Interviewer: The target is the probable adenylyltransferase/sulfurtransferase MoeZ from the Terrabacteria group, possibly a single domain of it: MLFKKIPSIKWSELKDDDFIIDVREPYEFEAFHAKGAKNIPLGQIRKFNTNKRVYVTCQSGMRSKLAVKILRANGIDAINIKGGMMKYYTK

The starting nanobody, numbered sequentially rather than by an antibody scheme, is: EVQLVESGGGLVQPGGSLRLSCAASGFTFSNYVMSWVRQAPGKGLEWIGTISTGGSTSYNPSLKSLVTISRDNSKNTLYLQMNSLRAEDTATYYCAAFGDDEYSDDPYDISYWGQGTTVTVSS

The two are predicted to dock like this:
Amino acid sequence: MLFKKIPSIKWSELKDDDFIIDVREPYEFEAFHAKGAKNIPLGQIRKFNTNKRVYVTCQSGMRSKLAVKILRANGIDAINIKGGMMKYYTK
Amino acid sequence: EVQLVESGGGLVQPGGSLRLSCAASGFTFSNYVMSWVRQAPGKGLEWIGTISTGGSTSYNPSLKSLVTISRDNSKNTLYLQMNSLRAEDTATYYCAAFGDDEYSDDPYDISYWGQGTTVTVSS
């Protein structure tokens, strides 16, 4: 319980059909979001269930790290996307 | 050695208030985003709220009216004020620290967690 490694990858390592969850609030998601992403706000993430691997984003990467911890504690195979949406459009 | 130690838990009556503290050591506290998370018996972890390095807060909307998070960087301490407590607020409460390591090439990020403090709301 002292520290935890949070599995993480970069946007460049994702495949087109990887399952992306965005834990930002709906107004943030509606403004813009990654192609194909689903919005599950962080306050609701503990009830989310899936048997697929999920890749989790937020704005800067901080909320998504916490979401990954919550999901993995519930047995879900969750991975953080480094840097969140701030890194999504770095072209 | 990084340590986060929660305190202030205990037995409280319904309708009561409680302030939890999280004492941090072994890192530069002012550089870390801090969060409170709780786990009720038999339930998953539930996010309570987060406070940025600059003091901006965000909260789980379902809890926003009941809780206030603050930090005192001069004392390396994070606080959770809880009001109008109900039996459903019975849980172990954890603080967690998140550093500024988002640009690393490592296939993981690091977070630090306390051991928790238990709050029981019962008449």
């Amino acid at each position: 319980m002292l520290f935890k490694k949070i599995p993480s990858i970069k946007w460049s390592e994702l495949k087109d059909d990887d399952f992306i969850i965005d834990v930002r609030e709906p107004y943030e998601f509606e403004a813009f979001h990654a192609k194909g992403a689903k919005n599950i706000p962080l306050g609701q993430i503990r009830k989310f269930n899936t048997n697929k691997r999920v890749y989790v984003t937020c704005q800067s990467g901080m909320r998504s790290k916490l979401a990954v911890k919550i999901l993995r504690a519930n047995g879900i195979d969750a991975i953080n996307i480094k840097g969140g949406m701030m890194k999504y459009y770095t072209k | 050695e990084v340590q986060l130690v929660e305190s202030g838990g205990g037995l409280v009556q319904p309708g009561g208030s409680l302030r939890l503290s999280c004492a941090a050591s072994g890192f530069t506290f002012s550089n870390y985003v801090m969060s409170w998370v709780r786990q009720a018996p038999g339930k998953g972890l539930e996010w309570i709220g987060t406070i940025s390095t600059g003091g901006s807060t965000s909260y789980n909307p379902s809890l926003k009216s009941l809780v206030t998070i603050s930090r005192d960087n001069s004392k390396n301490t994070l606080y959770l004020q809880m009001n109008s407590l109900r039996a459903e607020d019975t849980a172990t409460y954890y603080c967690a620290a998140f550093g500024d390591d988002e640009y690393s090439d490592d296939p993981y990020d690091i977070s630090y967690w306390g051991q928790g403090t238990t709050v029981t709301v019962s008449s």

Designer: All structures and effects on binding described here are computed predictions, not laboratory measurements.

Interviewer: What does Asp105 to Glu do in the binder's CDR3?

Designer: The modelled interaction gets weaker, so the starting design remains the reference, the best so far. Both acids form a salt bridge with target Lys10, and binder Gly99 gains a backbone hydrogen bond to target Lys65. These contacts don't explain the decline.

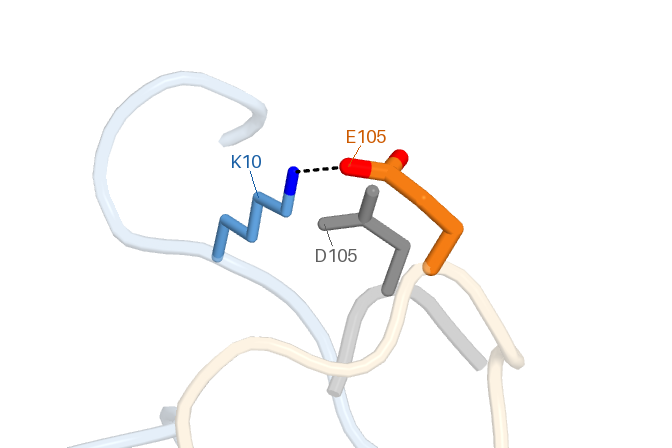
Asp105 to Glu beside target Lys10, with the old side chain gray, the new one orange and target residues blue. Throughout, dashed lines are the polar contacts of just the one model drawn; some don't hold up in repeat predictions, and the text doesn't count them.

Interviewer: And Ser35 to Gly, in CDR1?

Designer: That makes the modelled interaction much weaker. Serine only grazes target Leu66, yet with glycine the binder has no reliable placement. Serine may help maintain the shape of the nanobody's binding face.

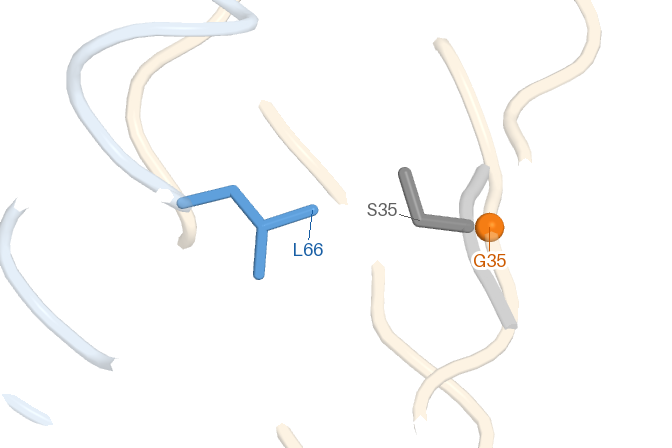
Ser35 to Gly, overlaid on the earlier pose, near target Leu66.

Interviewer: What about Thr50 to Met, in CDR2?

Designer: The modelled interaction gets stronger, and this design becomes the reference. Threonine has no lasting contact, whereas methionine lies against target Met62, Arg63 and Leu66. Its longer, flexible, nonpolar side chain seems to reach a patch that threonine cannot. Binder Phe98 and Ser111 also gain contact with target Ile6.

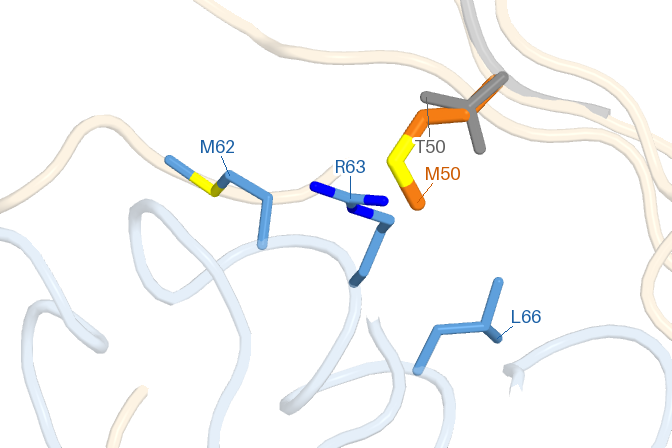
Thr50 to Met with target Met62, Arg63 and Leu66.

Interviewer: How do Phe98 to Met and Ser111 to Asp fare together in CDR3?

Designer: They leave the modelled interaction much weaker. In the reference, Phe98 rests on target Ile6, Lys65 and Leu66, while Ser111 pairs its backbone with target Lys4 and touches Ile6. The new design has no dependable pose, and I can't separate losing the aromatic ring from adding the charge.

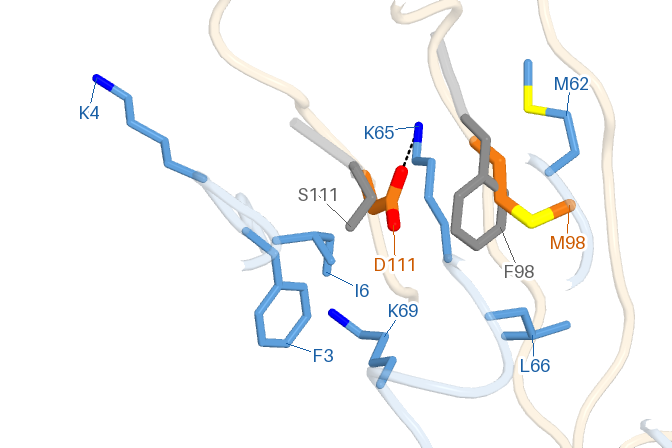
Phe98 to Met and Ser111 to Asp amid target Lys4, Ile6, Lys65 and Leu66.

Interviewer: In the same loop, what about Asp109 to Met with Ser111 to Ile?

Designer: The modelled interaction weakens sharply. Asp109 hydrogen-bonds to target Ser8 and Asn80 and forms a salt bridge with Lys82. Methionine loses these while keeping the backbone bond to target Ile6. Ile111 touches target Ile6 and Lys65 but gives up the backbone pairing with Lys4. Nonpolar contact appears a poor substitute for this polar network.

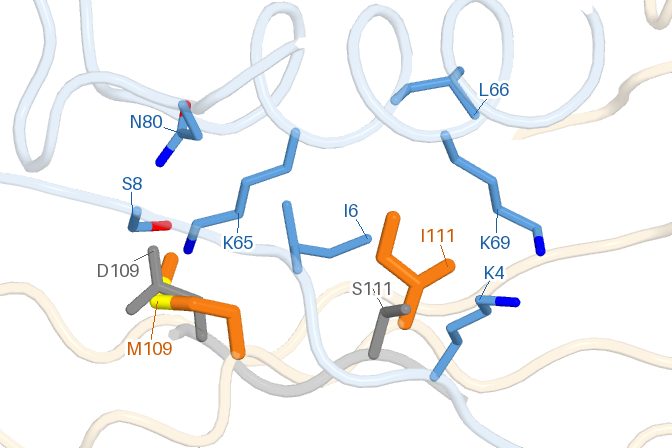
Asp109 to Met and Ser111 to Ile with target Lys4, Ile6, Ser8, Lys65 and Asn80.

Interviewer: What follows from Pro107 to Asp and Ile110 to Arg, also in CDR3?

Designer: A stronger modelled interaction, so both mutations join the reference. Position 107 keeps its backbone bond to target Ser8, while position 110 shifts from target Lys5 to Phe3, an aromatic residue of the kind arginine often lies against. Binder Asp101 gains a backbone hydrogen bond to target Lys82, and binder Tyr108 reaches target Phe3, although binder Tyr103 loses contacts. Neither mutation can be credited alone.

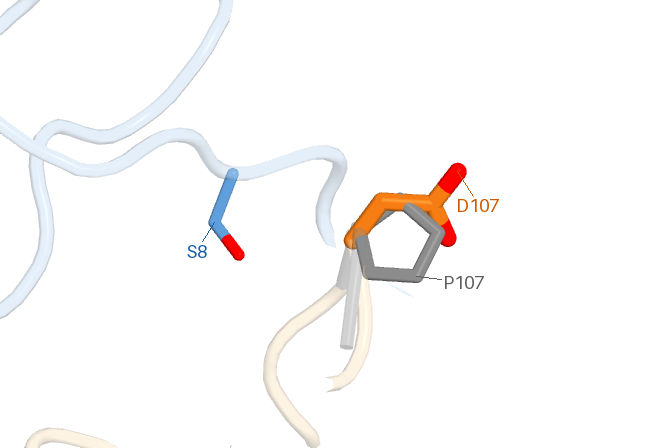
Pro107 to Asp beside target Ser8.

Interviewer: What happens with Asp109 to Phe by itself?

Designer: The modelled interaction gets much weaker. Phenylalanine keeps the backbone bond to target Ile6 and sits against Ile6, Lys65 and Asn80, but cannot reproduce aspartate's polar bonds to target Ser8, Asn80 and Lys82. This single mutation suggests that the site needs a small, charged hydrogen-bond acceptor more than bulk.

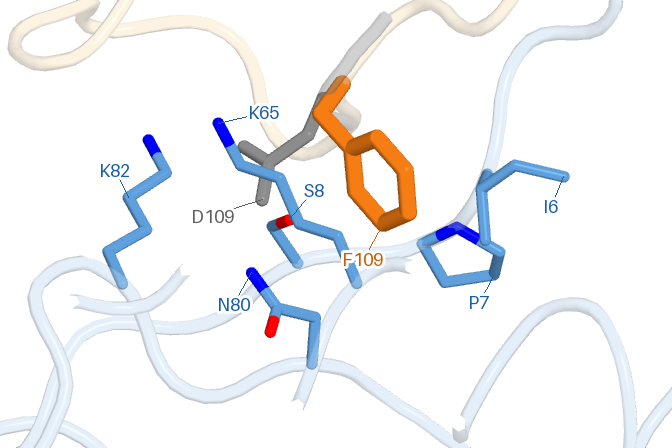
Asp109 to Phe among target Ile6, Ser8, Lys65, Asn80 and Lys82.

Interviewer: And Glu102 to Trp with Ser104 to Glu, earlier in CDR3?

Designer: Together they weaken the modelled interaction. Glu102 rests on target Lys87, whereas tryptophan finds no steady partner. Glu104 forms a salt bridge with that lysine, where serine only skimmed target Lys10 and Lys82. However, binder Asp101 loses its bond to target Lys82, and binder Asp109 its bond to target Ser8, which may outweigh the new bridge.

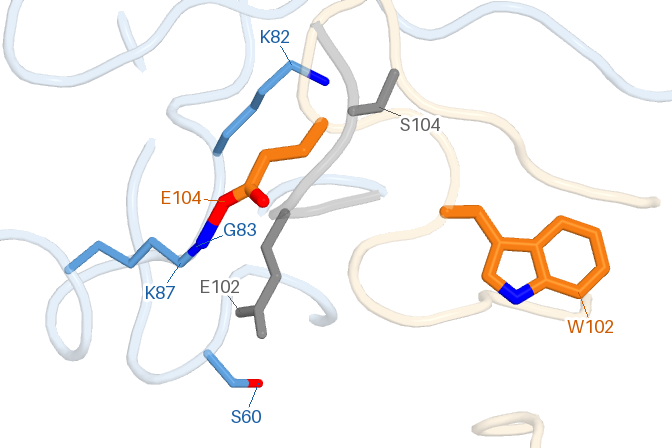
Glu102 to Trp and Ser104 to Glu near target Lys82, Gly83 and Lys87.

Interviewer: What about Met50 to Thr combined with Ser111 to Asp?

Designer: The modelled interaction is much weaker. Threonine gives up methionine's contact with target Met62 and Arg63 and scarcely reaches Leu66. Asp111 gains a salt bridge with target Lys69 but loses serine's hydrogen bonds to the target's Lys4 backbone. Undoing the earlier gain at position 50 probably contributes, and the lost pairing may too.

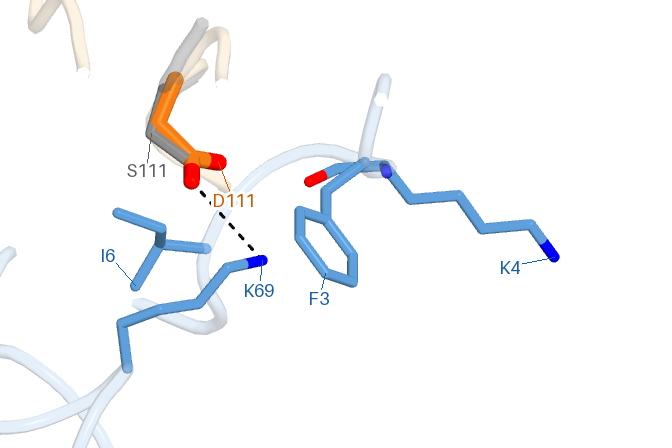
Ser111 to Asp with target Phe3, Lys4, Ile6 and Lys69.

Interviewer: How does the design with Asp100 to Asn and Glu102 to Tyr in CDR3 do?

Designer: Its modelled interaction is stronger, making it the reference. Tyrosine keeps the contact with target Lys87 and extends across Lys82 and Gly83, while position 100 stays only lightly engaged. The ring's broader contact is a plausible cause, though the mutations come together and also remove two negative charges. The gain comes despite losing binder Asp105's salt bridge with target Lys10.

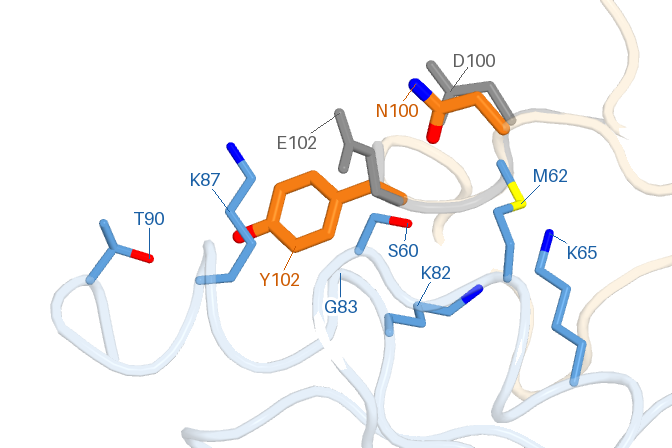
Asp100 to Asn and Glu102 to Tyr with target Met62, Lys65, Lys82, Gly83 and Lys87.

Interviewer: Between those positions, what does Asp101 to Gln do?

Designer: It greatly weakens the modelled interaction. Aspartate has a salt bridge with target Lys65 and a backbone hydrogen bond to Lys82. The longer, neutral glutamine loses both and merely brushes target Gly83 and Lys87. Binder Tyr102 also leaves target Lys82 and Gly83, so Asp101 may anchor this stretch of the loop.

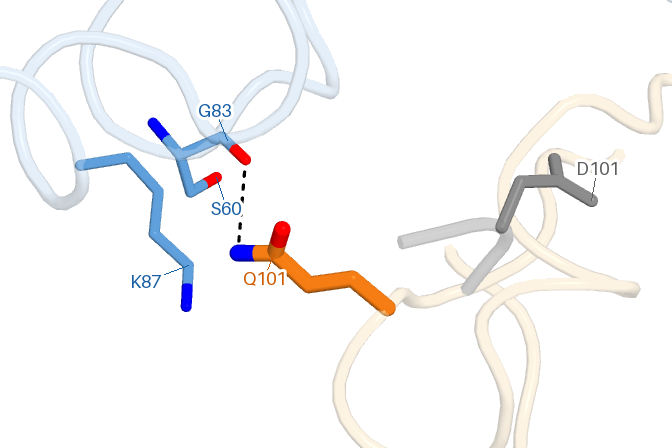
Asp101 to Gln near target Ser60, Gly83 and Lys87, with the old binder overlaid on the new pose.

Interviewer: And Ser104 to Glu alongside Asp109 to Leu?

Designer: Here the modelled interaction is much weaker, and no trustworthy pose emerges. Ser104 has little contact to lose, but leucine cannot supply Asp109's side-chain bonds. That loss fits the other replacements at 109, although Glu104 could contribute.

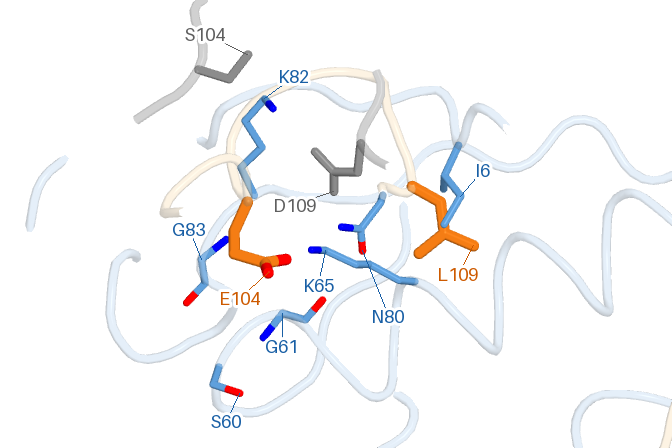
Ser104 to Glu and Asp109 to Leu, overlaid on the earlier pose, near target Ile6, Lys65, Asn80 and Lys82.

Interviewer: What comes of Tyr108 to Asn with Arg110 to Ser?

Designer: A much weaker modelled interaction. Tyr108 lies against target Phe3 and Lys5 and makes a backbone hydrogen bond to Ser8, and Arg110 also meets target Phe3. Asn108 holds no stable contact, and Ser110 only grazes target Lys65. These smaller side chains seem unable to cover the target's N-terminal segment.

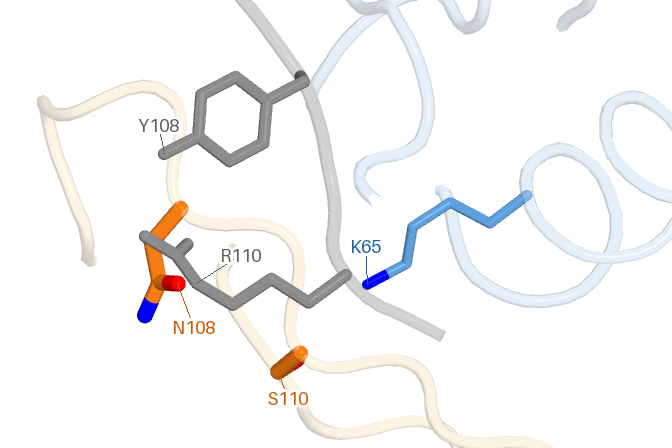
Tyr108 to Asn and Arg110 to Ser near target Lys65, with the old binder overlaid on the new pose.

Interviewer: How about Gly99 to Trp and Arg110 to Leu, both in CDR3?

Designer: The modelled interaction gets much weaker, which the local contacts don't explain. Trp99 keeps the backbone bond to target Lys65, and Leu110 retains target Phe3 while adding Lys5. Elsewhere some contacts appear and others vanish, including binder Asp101's bond to target Lys82. A bulky ring in place of glycine might distort the loop.

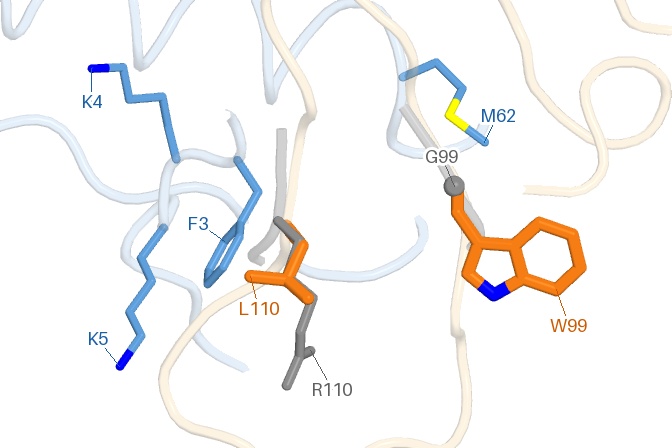
Gly99 to Trp and Arg110 to Leu with target Phe3, Lys4, Lys5 and Met62.

Interviewer: What about Asp107 to Pro together with Arg110 to Pro?

Designer: This pair makes the modelled interaction much weaker. The reference residues meet target Ser8 and Phe3 respectively, but this design cannot be placed with confidence. Earlier designs accommodate Pro107, so I suspect Pro110, which would constrain the backbone between residues that pair with the target's strand.

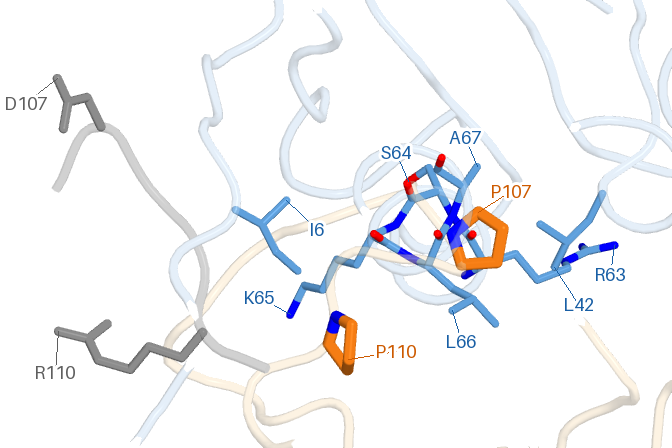
Asp107 to Pro and Arg110 to Pro, overlaid on the earlier pose, with target Ile6, Arg63, Lys65 and Leu66.

Interviewer: And Asp109 to Gly with Ser111 to Asn?

Designer: The modelled interaction weakens greatly. Glycine loses aspartate's polar network and even the backbone bond to target Ile6. Asn111 touches target Phe3 and hydrogen-bonds to Lys65, but no longer pairs with Lys4. The loop appears to slip off the target's strand.

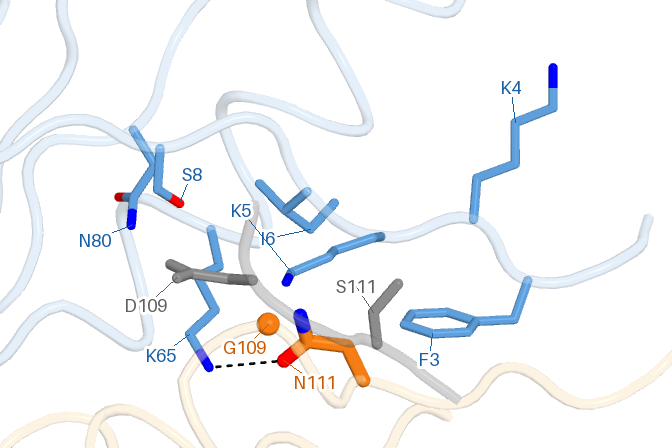
Asp109 to Gly and Ser111 to Asn with target Phe3, Lys4, Ile6, Ser8, Lys65 and Asn80.

Interviewer: Back in CDR1, what does Ser35 to Asp do?

Designer: It gives a much weaker modelled interaction. Serine's faint contact with target Leu66 gives way to aspartate against target Met62, with the binder in a different pose. Since glycine also fares badly, serine's role may be structural.

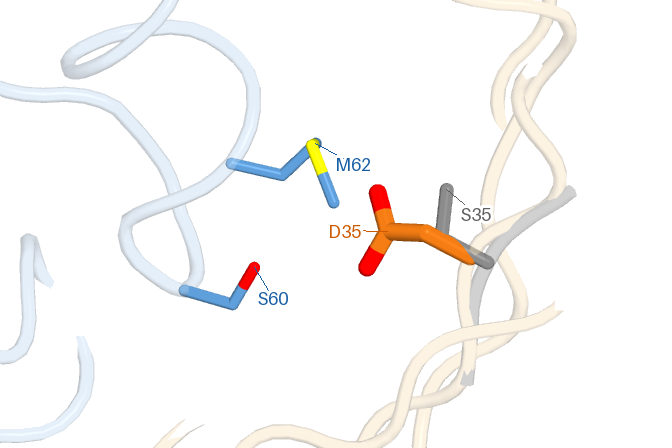
Ser35 to Asp near target Ser60 and Met62, with the old binder overlaid on the new pose.

Interviewer: Which design is best overall?

Designer: The one carrying Thr50 to Met, Asp100 to Asn, Glu102 to Tyr, Pro107 to Asp and Ile110 to Arg. Its modelled interaction is much stronger than the starting design's, and its interface is confidently predicted. Its sequence is: EVQLVESGGGLVQPGGSLRLSCAASGFTFSNYVMSWVRQAPGKGLEWIGMISTGGSTSYNPSLKSLVTISRDNSKNTLYLQMNSLRAEDTATYYCAAFGNDYYSDDDYDRSYWGQGTTVTVSS

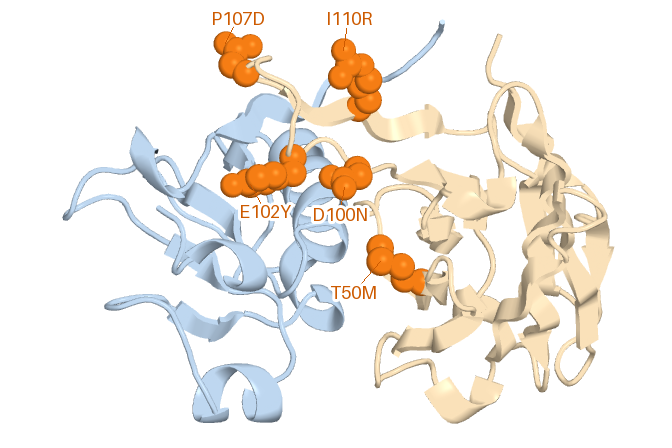
The whole final complex, with the target pale blue, the binder pale orange and side chains that differ from the start as orange spheres.

Interviewer: So what does this target want from a binder?

Designer: The predictions favor a CDR3 whose backbone at 107, 109 and 111 pairs with target Ser8, Ile6 and Lys4, with a small serine at 111. They favor aspartate at 109 for target Ser8, Asn80 and Lys82, and at 101 for target Lys65. Around these anchors they favor broad side chains: binder Tyr108 and Arg110 against target Phe3, and binder Tyr102 across target Lys82, Gly83 and Lys87, though that evidence comes from paired mutations.

The helical patch around target Leu66 suits nonpolar cover from binder Met50, Phe98 and the framework's Val37, Trp47 and Trp113. The predictions argue against replacing binder Ser35, Asp101 or Asp109. More tentatively, they disfavor bulk at 99, proline at 110, and new salt bridges that come at the expense of existing hydrogen bonds.